# Side-chain requirements of a minibinder for a zinc-dependent protease

The surface covered by the binder is a largely hydrophobic patch on a Zn-dependent protease from Pseudomonadota, formed by helices and their adjoining loops and bordered by charged side chains. The binder is a helical protein of 64 residues.

Target sequence: MGSETVNGSNAWLKTSAPSLAEMEAMAEDAYARLPEEFRTLCGNLVIRVEDFATDEVLEEMEIEDEFELLGLFQGIGLAQGYETTTGVLPNMIFLYRRPILDYWAEHEETLGDVVTHVLVHEIGHHFGLSDDDMERIEEEADT

Starting binder sequence: MSPEDFFFAVIGRIALFHARSNPELARAFARVLRRYASPEVKRAFAALGGEELLREAEEAARRQ

Structure prediction before any mutation:
Amino acid sequence: MGSETVNGSNAWLKTSAPSLAEMEAMAEDAYARLPEEFRTLCGNLVIRVEDFATDEVLEEMEIEDEFELLGLFQGIGLAQGYETTTGVLPNMIFLYRRPILDYWAEHEETLGDVVTHVLVHEIGHHFGLSDDDMERIEEEADT
Amino acid sequence: MSPEDFFFAVIGRIALFHARSNPELARAFARVLRRYASPEVKRAFAALGGEELLREAEEAARRQ
């Protein structure tokens, strides 16, 4: 059985959770499907997938439960207009695999949709939106 | 809300965020929204005052 929808319970017995590399590919595919005009505005953006945020990040953000942080934008952001051509680190988006899979297990969304949602959330921060701004958008999505 | 609609809602909020401070950037995001977003998302953007802010920024640019 290839990548297609499984038929019956037998195919599930051979299914494993996406790896870090597989989830990174998923996020890259989600980004590539965004309009080219938008992607040009994003500039040089690097996506990484890790199992969890580091303890240092969690402490800095005052997060006690590592499962609460699904993604992180880290960098200067487009609003500041900085380039990476001189060896300065690019803007980074981290996606956290274990929190994402945990969220996916609790909800009736596809994994691809969850990954896309987290990615777009962090892009919002890249362009200057606050957590409050993102929360308002998500509240409207639930109505 | 679909992931696509969520994305364009985010785009609209970015445009509003920059409307006064960086109107060229705000117009770039609004162009993406106008070209690709669903009518539903465009109506939500208008309800937030987005179309009015974009018109004001465009008028200010013409005065120069």

The binder's first helix lies across target F38, V120, F127, L129 and I137, while its second covers target P35, E37, F38 and L41. Each design below is made from, and compared with, the working design, meaning the highest-ranked sequence up to that point. All structures, and all gains, losses and neutral effects, are computed rather than measured.

## 1. I11V/A28I

For I11V/A28I, the predicted outcome is essentially no change in affinity. The shorter V11 in helix 1 still rests against target F38, and the larger I28 in helix 2 still meets target L41. Nearby, binder L25 reaches target L41 while binder V32 parts from target E37 and F38, shifts that may offset each other. The starting sequence remains the working design.

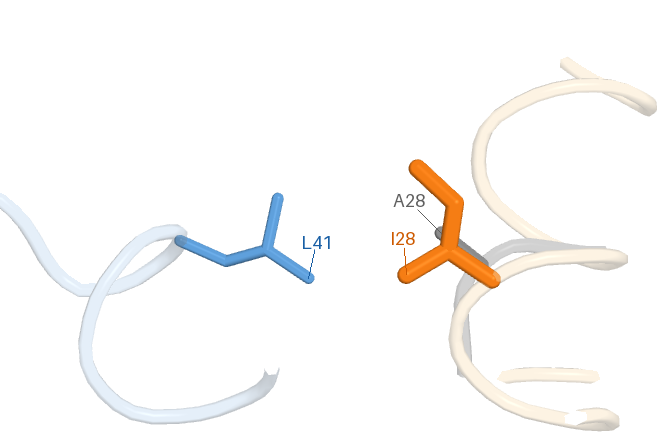
A28I beside target L41, with the old side chain in gray, the new one in orange and the target in blue. Each close-up shows one of several predicted models, with close polar atoms joined by dashes; the discussion ignores those that don't recur across predictions.

## 2. A9R

Engagement of the target by the A9R variant is predicted to intensify. Alanine at this helix 1 position only grazes target I137, whereas arginine lies against it and forms a salt bridge with target E140. A long aliphatic stem ending in a positive charge appears well suited to this boundary between hydrophobic and acidic surface. A9R is carried forward.

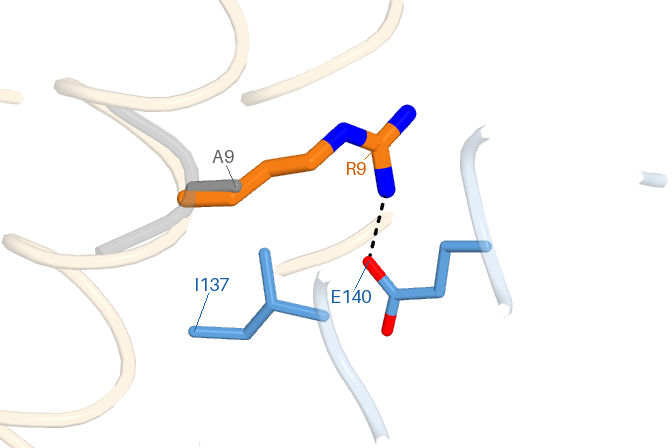
A9R with target I137 and E140.

## 3. F6Q/I14A

The modelled affinity of F6Q/I14A seems about the same as that of the working design. In helix 1, Q6 gives up the ring's contacts with target M134 and I137, but stays against H117 and V120 and hydrogen-bonds to H117 and E138. Binder A14 largely withdraws from target F127 and L129, while binder L25 gains target L41. The new interactions may compensate for the lost packing. Neither mutation is kept.

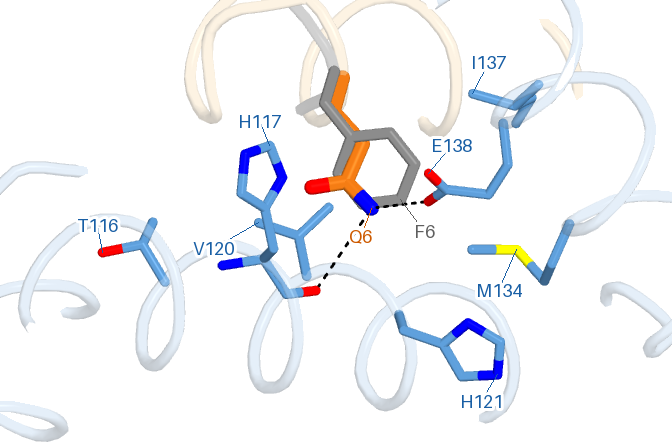
F6Q among target H117, V120, M134, I137 and E138.

## 4. I11V/F29L

Versus the working design, I11V/F29L is predicted to bind better. V11 preserves the contact with target F38. In helix 2, L29 retains target F38 and L41 but releases F127, and binder L25 now settles against target L41 and F127. The smaller side chains may let the helices seat more closely, although neither is tested alone. Both mutations join the working design.

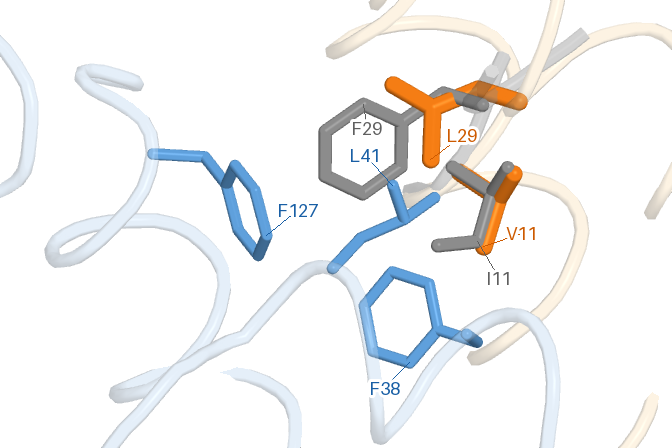
F29L and I11V with target F38, L41 and F127.

## 5. R35Y/Y36K

Given R35Y/Y36K, binding is expected to diminish. Both helix 2 residues originally engage target E37, R35 through a salt bridge and Y36 through a hydrogen bond, with the ring also covering target P35. Y35 finds no lasting contact, and K36 only skims P35 and E37. Moving the positive charge along by one position apparently fails to replace these interactions, and the pair is dropped.

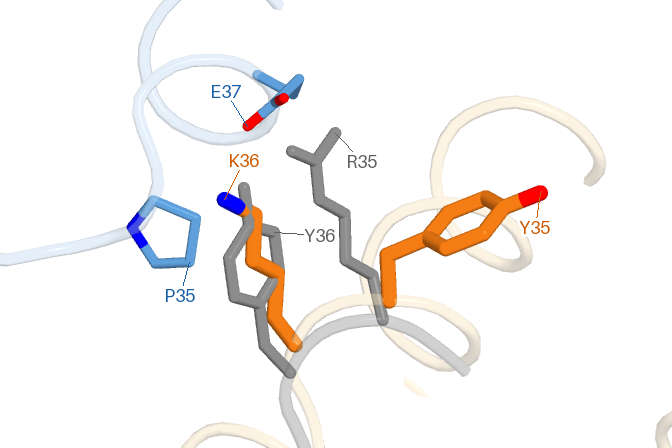
R35Y and Y36K beside target P35 and E37.

## 6. V10W/H18G

For V10W/H18G, the predicted outcome is a large loss of affinity. W10 keeps valine's contacts with target V120, M134 and I137 and adds a hydrogen bond to the V120 backbone, but G18 forfeits one to the backbone of target F127. Binder F6 also loses target M134, and binder F17 leaves target G128 and L129. Tryptophan may displace helix 1 and glycine may loosen it; the effects cannot be separated. Both are discarded.

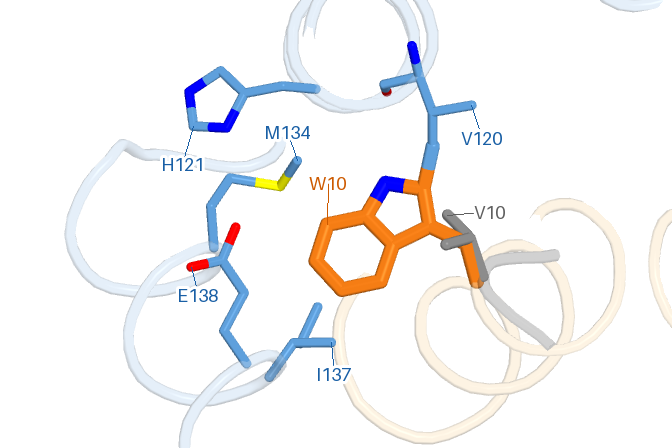
V10W near target V120, M134 and I137, with the old binder superimposed on the new pose.

## 7. R9Y/Y36I

Engagement by the R9Y/Y36I variant is computed to wane sharply. Y9 still meets target I137 but cannot form the salt bridge to E140, and I36 retains target P35 while losing its packing and hydrogen bond with E37. Binder F8 and V10 lose target P35 and M134, respectively, though binder F6 gains target H121. Releasing both acidic residues at once plausibly contributes to the decline. The working design stands.

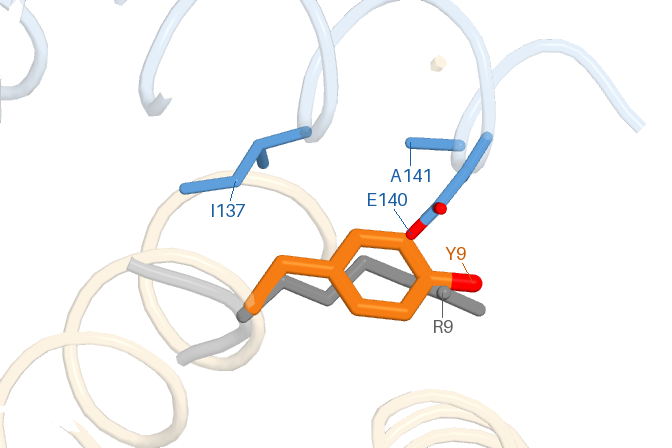
R9Y with target I137, E140 and A141.

## 8. V32I/A46V

The modelled affinity of V32I/A46V appears higher than that of the working design. In helix 2, V32 touches only target E37, whereas isoleucine, one carbon larger, also reaches F38. Position 46 in helix 3 has no persistent target contact before or after. Fuller hydrophobic packing at position 32 is the visible explanation, but an effect of V46 on the binder's fold cannot be excluded. Both mutations are carried forward.

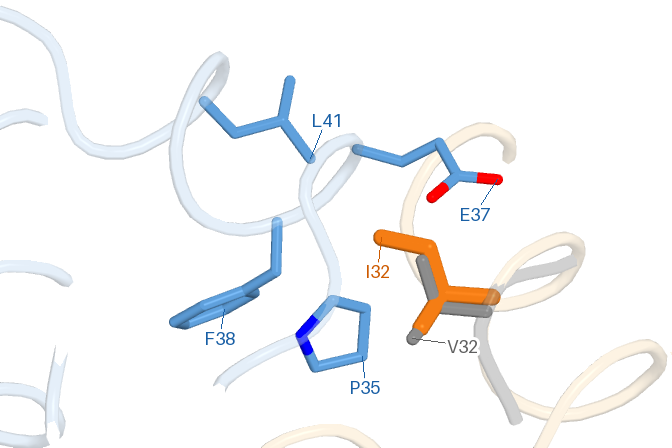
V32I among target P35, E37, F38 and L41.

## 9. F8P/A28K

Versus the working design, F8P/A28K is predicted to bind about equally well. P8 abandons the contact with target P35, while K28 maintains the one with target L41, presumably through its aliphatic stem. Binder P3 and Y36 also lose target T116 and E37, respectively. The contacts do not explain why these losses, and a proline in helix 1, cost so little. The pair is not adopted.

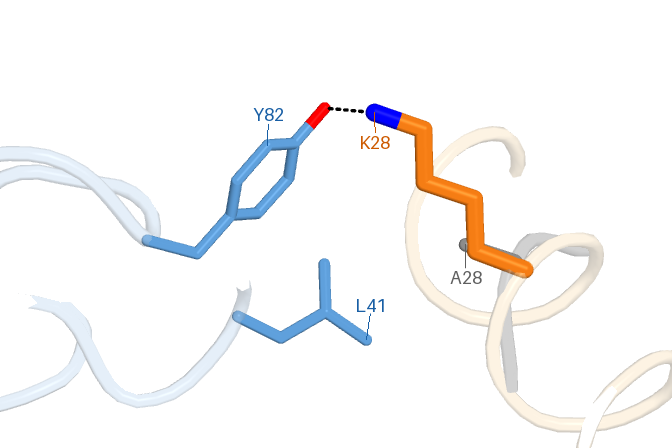
A28K with target L41 and Y82.

## 10. F7V/R13E

Given F7V/R13E, binding is expected to be largely unaltered. In helix 1, V7 keeps target L34 but loses P35, F38 and V120, while binder I14 picks up target F38. E13 stays against target L129 and I137 and trades a salt bridge with E140 for one with R136. Either charge at position 13 finds both a partner and a like-charged target neighbour (R136 for arginine, D133 for glutamate), which may explain the tolerance. Neither mutation is retained.

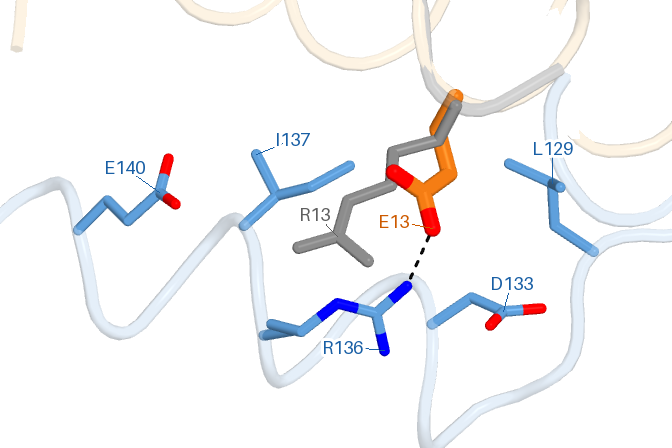
R13E among target L129, D133, R136, I137 and E140.

## 11. F8D

For F8D, the predicted outcome is no appreciable change in affinity. Aspartate removes the ring that rests on target P35 and makes no stable contact of its own. Together with design 9, this suggests that the contact is dispensable, perhaps because binder F7 and Y36 also cover that proline. The working design keeps F8.

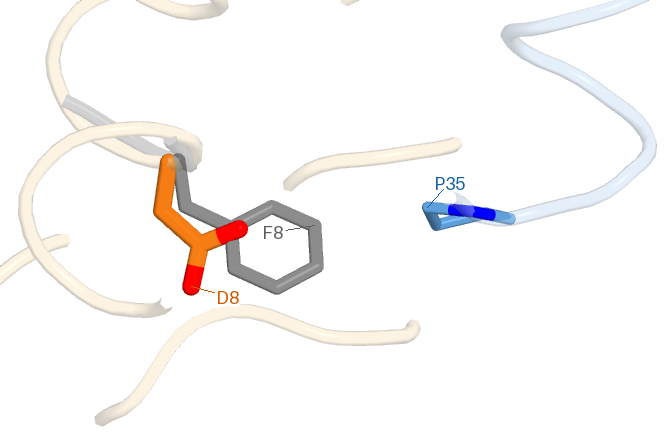
F8D beside target P35.

## 12. H18Y/R20E

Engagement by the H18Y/R20E variant is predicted to persist at about the same level. Tyrosine preserves histidine's hydrogen bond to the backbone of target F127 and leans on that residue in place of target A79. Position 20, also in helix 1, stays clear of the target with either charge. The conserved hydrogen bond may account for the neutral result, and the working design is unchanged.

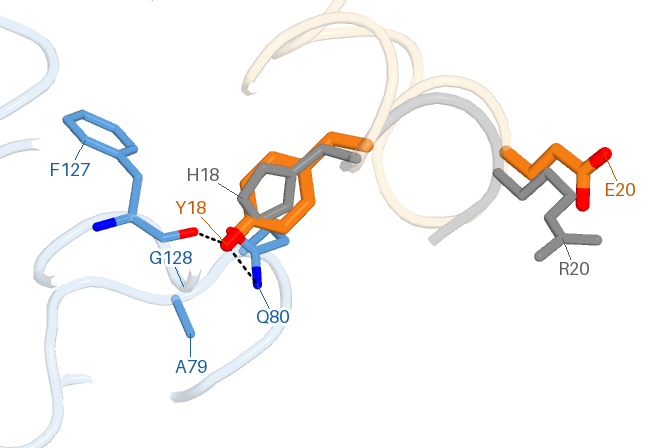
H18Y and R20E with target A79, Q80, F127 and G128.

## 13. R62D

The computed affinity of R62D seems to match that of the working design. Position 62 lies in helix 4, where neither arginine nor aspartate has a sustained contact with the target, so the charge reversal probably has little at the interface to act on. It is not carried forward.

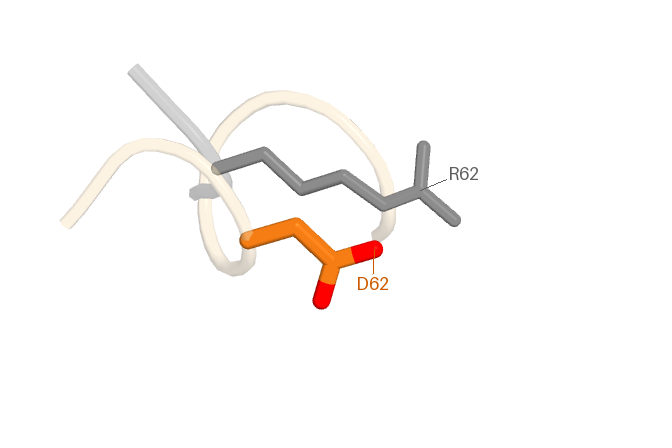
R62D, with no target residue near enough to be drawn.

## 14. Y36H

Versus the working design, Y36H is predicted to bind about as well. Histidine still covers target P35 but loses the packing and hydrogen bond with target E37. Those interactions therefore seem inessential on their own. This directs suspicion toward positions 35 and 9 in designs 5 and 7, without clearing lysine or isoleucine at position 36. Y36 stays.

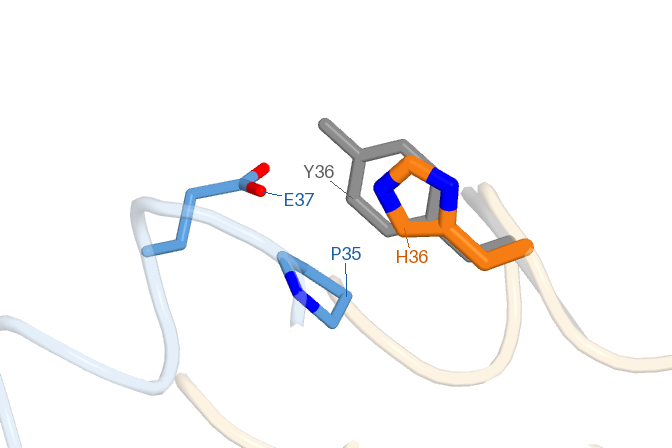
Y36H beside target P35 and E37.

## 15. F6S

Given F6S, weaker binding is expected. Phenylalanine spans target H117, V120, M134, I137 and E138, whereas serine only brushes I137; binder P3 also loses target T116. Since glutamine is tolerated in design 3, the likely problem is reach more than polarity, serine being too short either to fill the site or to make glutamine's hydrogen bonds. F6 is retained.

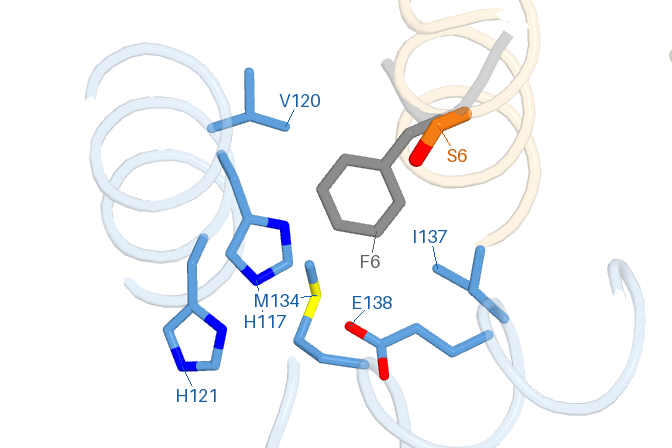
F6S among target H117, V120, M134, I137 and E138.

## 16. F6L/I14F

For F6L/I14F, the predicted outcome is a steep loss of affinity. L6 keeps only target H117 and V120, with no hydrogen bonds in compensation. F14 holds target F127 but exchanges L129 for L78. Binder F17 comes away from target G128 and L129, and binder L25 from target F127, suggesting that the new ring crowds this loop region. Either mutation may contribute, and both are rejected.

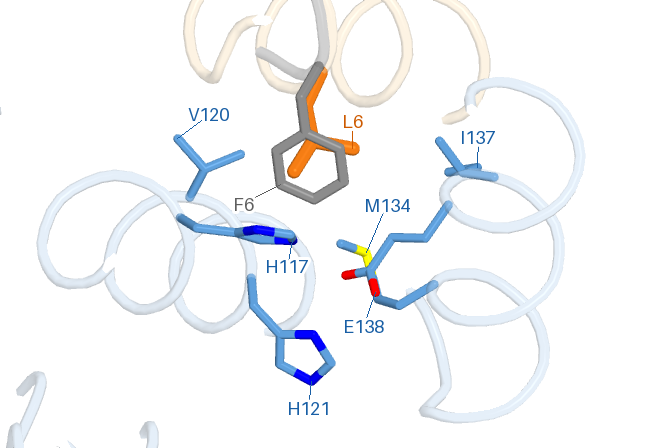
F6L among target H117, V120, M134, I137 and E138.

## 17. R9H/L25F

Engagement by the R9H/L25F variant is predicted to fall greatly. In the working design, R9 contacts target I137 and E140, and L25 fits against target L41 and F127. The variant cannot be placed reliably on the target, so its contacts offer no explanation. A lost salt bridge and crowding by phenylalanine are only conjectures. Neither mutation is kept.

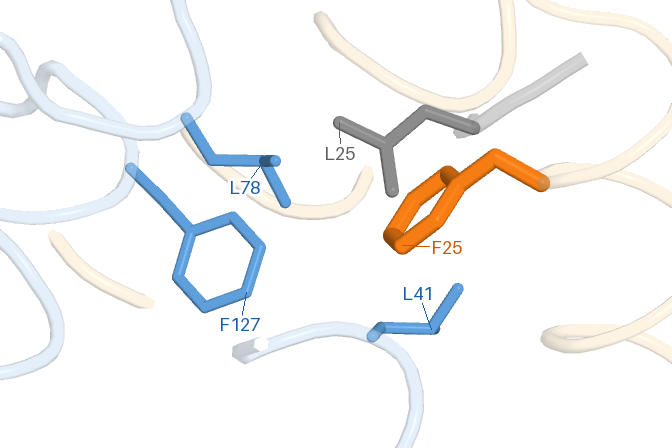
L25F near target L41, L78 and F127, with the variant superimposed on the earlier design's pose.

## 18. P3H/I14W

The modelled affinity of P3H/I14W appears far lower than that of the working design. Near the start of helix 1, H3 keeps target D113 but loses T116. W14 adds target F38, I123 and G124 to isoleucine's contacts, and binder I32 gains target L41. However, binder R9 loses its salt bridge to target E140, and binder F6 and R13 lose target V120 and L129, respectively. Tryptophan may wedge the helix out of position, though its effect is not isolated. The pair is set aside.

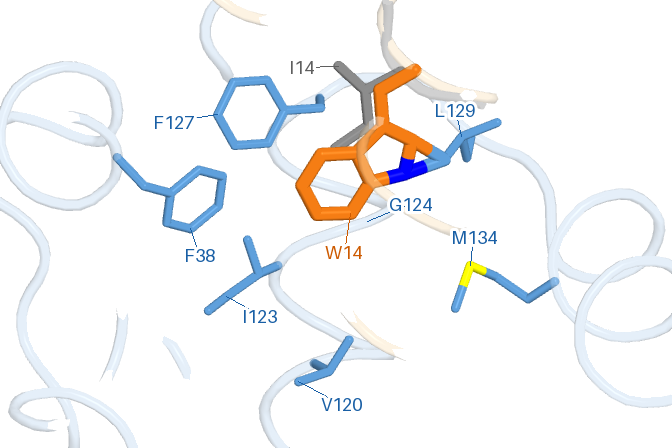
I14W among target F38, I123, G124, F127 and L129.

## What the target wants from a binder

The best sequence overall is design 8, which carries A9R/I11V/F29L/V32I/A46V. It is predicted to bind far better than the starting sequence, through a confidently modelled interface.

Final binder sequence: MSPEDFFFRVVGRIALFHARSNPELARALARILRRYASPEVKRAFVALGGEELLREAEEAARRQ

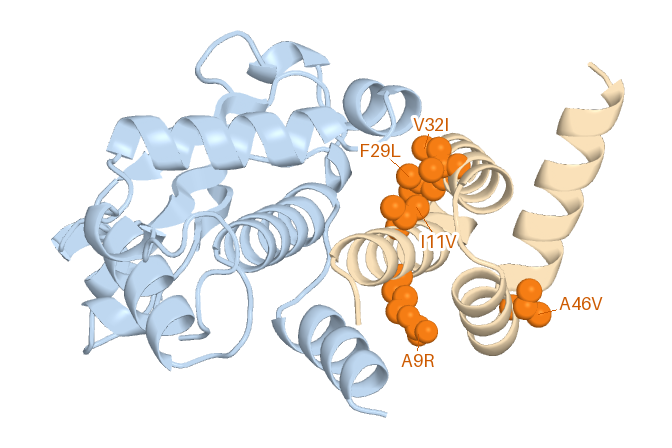
The final complex, with the target in pale blue, the binder in pale orange and the side chains that differ from the start as orange spheres.

Along binder helix 1, the predictions favor arginine at position 9, where it can lie on target I137 and pair with E140; this is the only gain traced to a single mutation. Position 6 needs enough reach to engage the target around H117, V120 and E138, through an aromatic ring or, apparently, glutamine's hydrogen bonds. Modest aliphatic side chains suit positions 10, 11 and 14, and histidine or tyrosine at 18 can hydrogen-bond to the backbone of target F127.

Along helix 2, the favored combination is leucine at 25 and 29 with isoleucine at 32, together covering target F38, L41 and F127. Arginine at 35 pairs with target E37, and a ring at 36 covers target P35. Binder positions 7, 8, 13, 20, 28 and 62 accept the substitutions tried with little predicted effect.

The predictions argue against a very short side chain at position 6 and against giving up the salt bridges at 9 and 35. Large aromatic residues at 10, 14 or 25 and glycine at 18 also warrant caution, although each appears only alongside a second mutation. On this surface, an added local contact seems worthwhile only if the rest of both helices stays seated.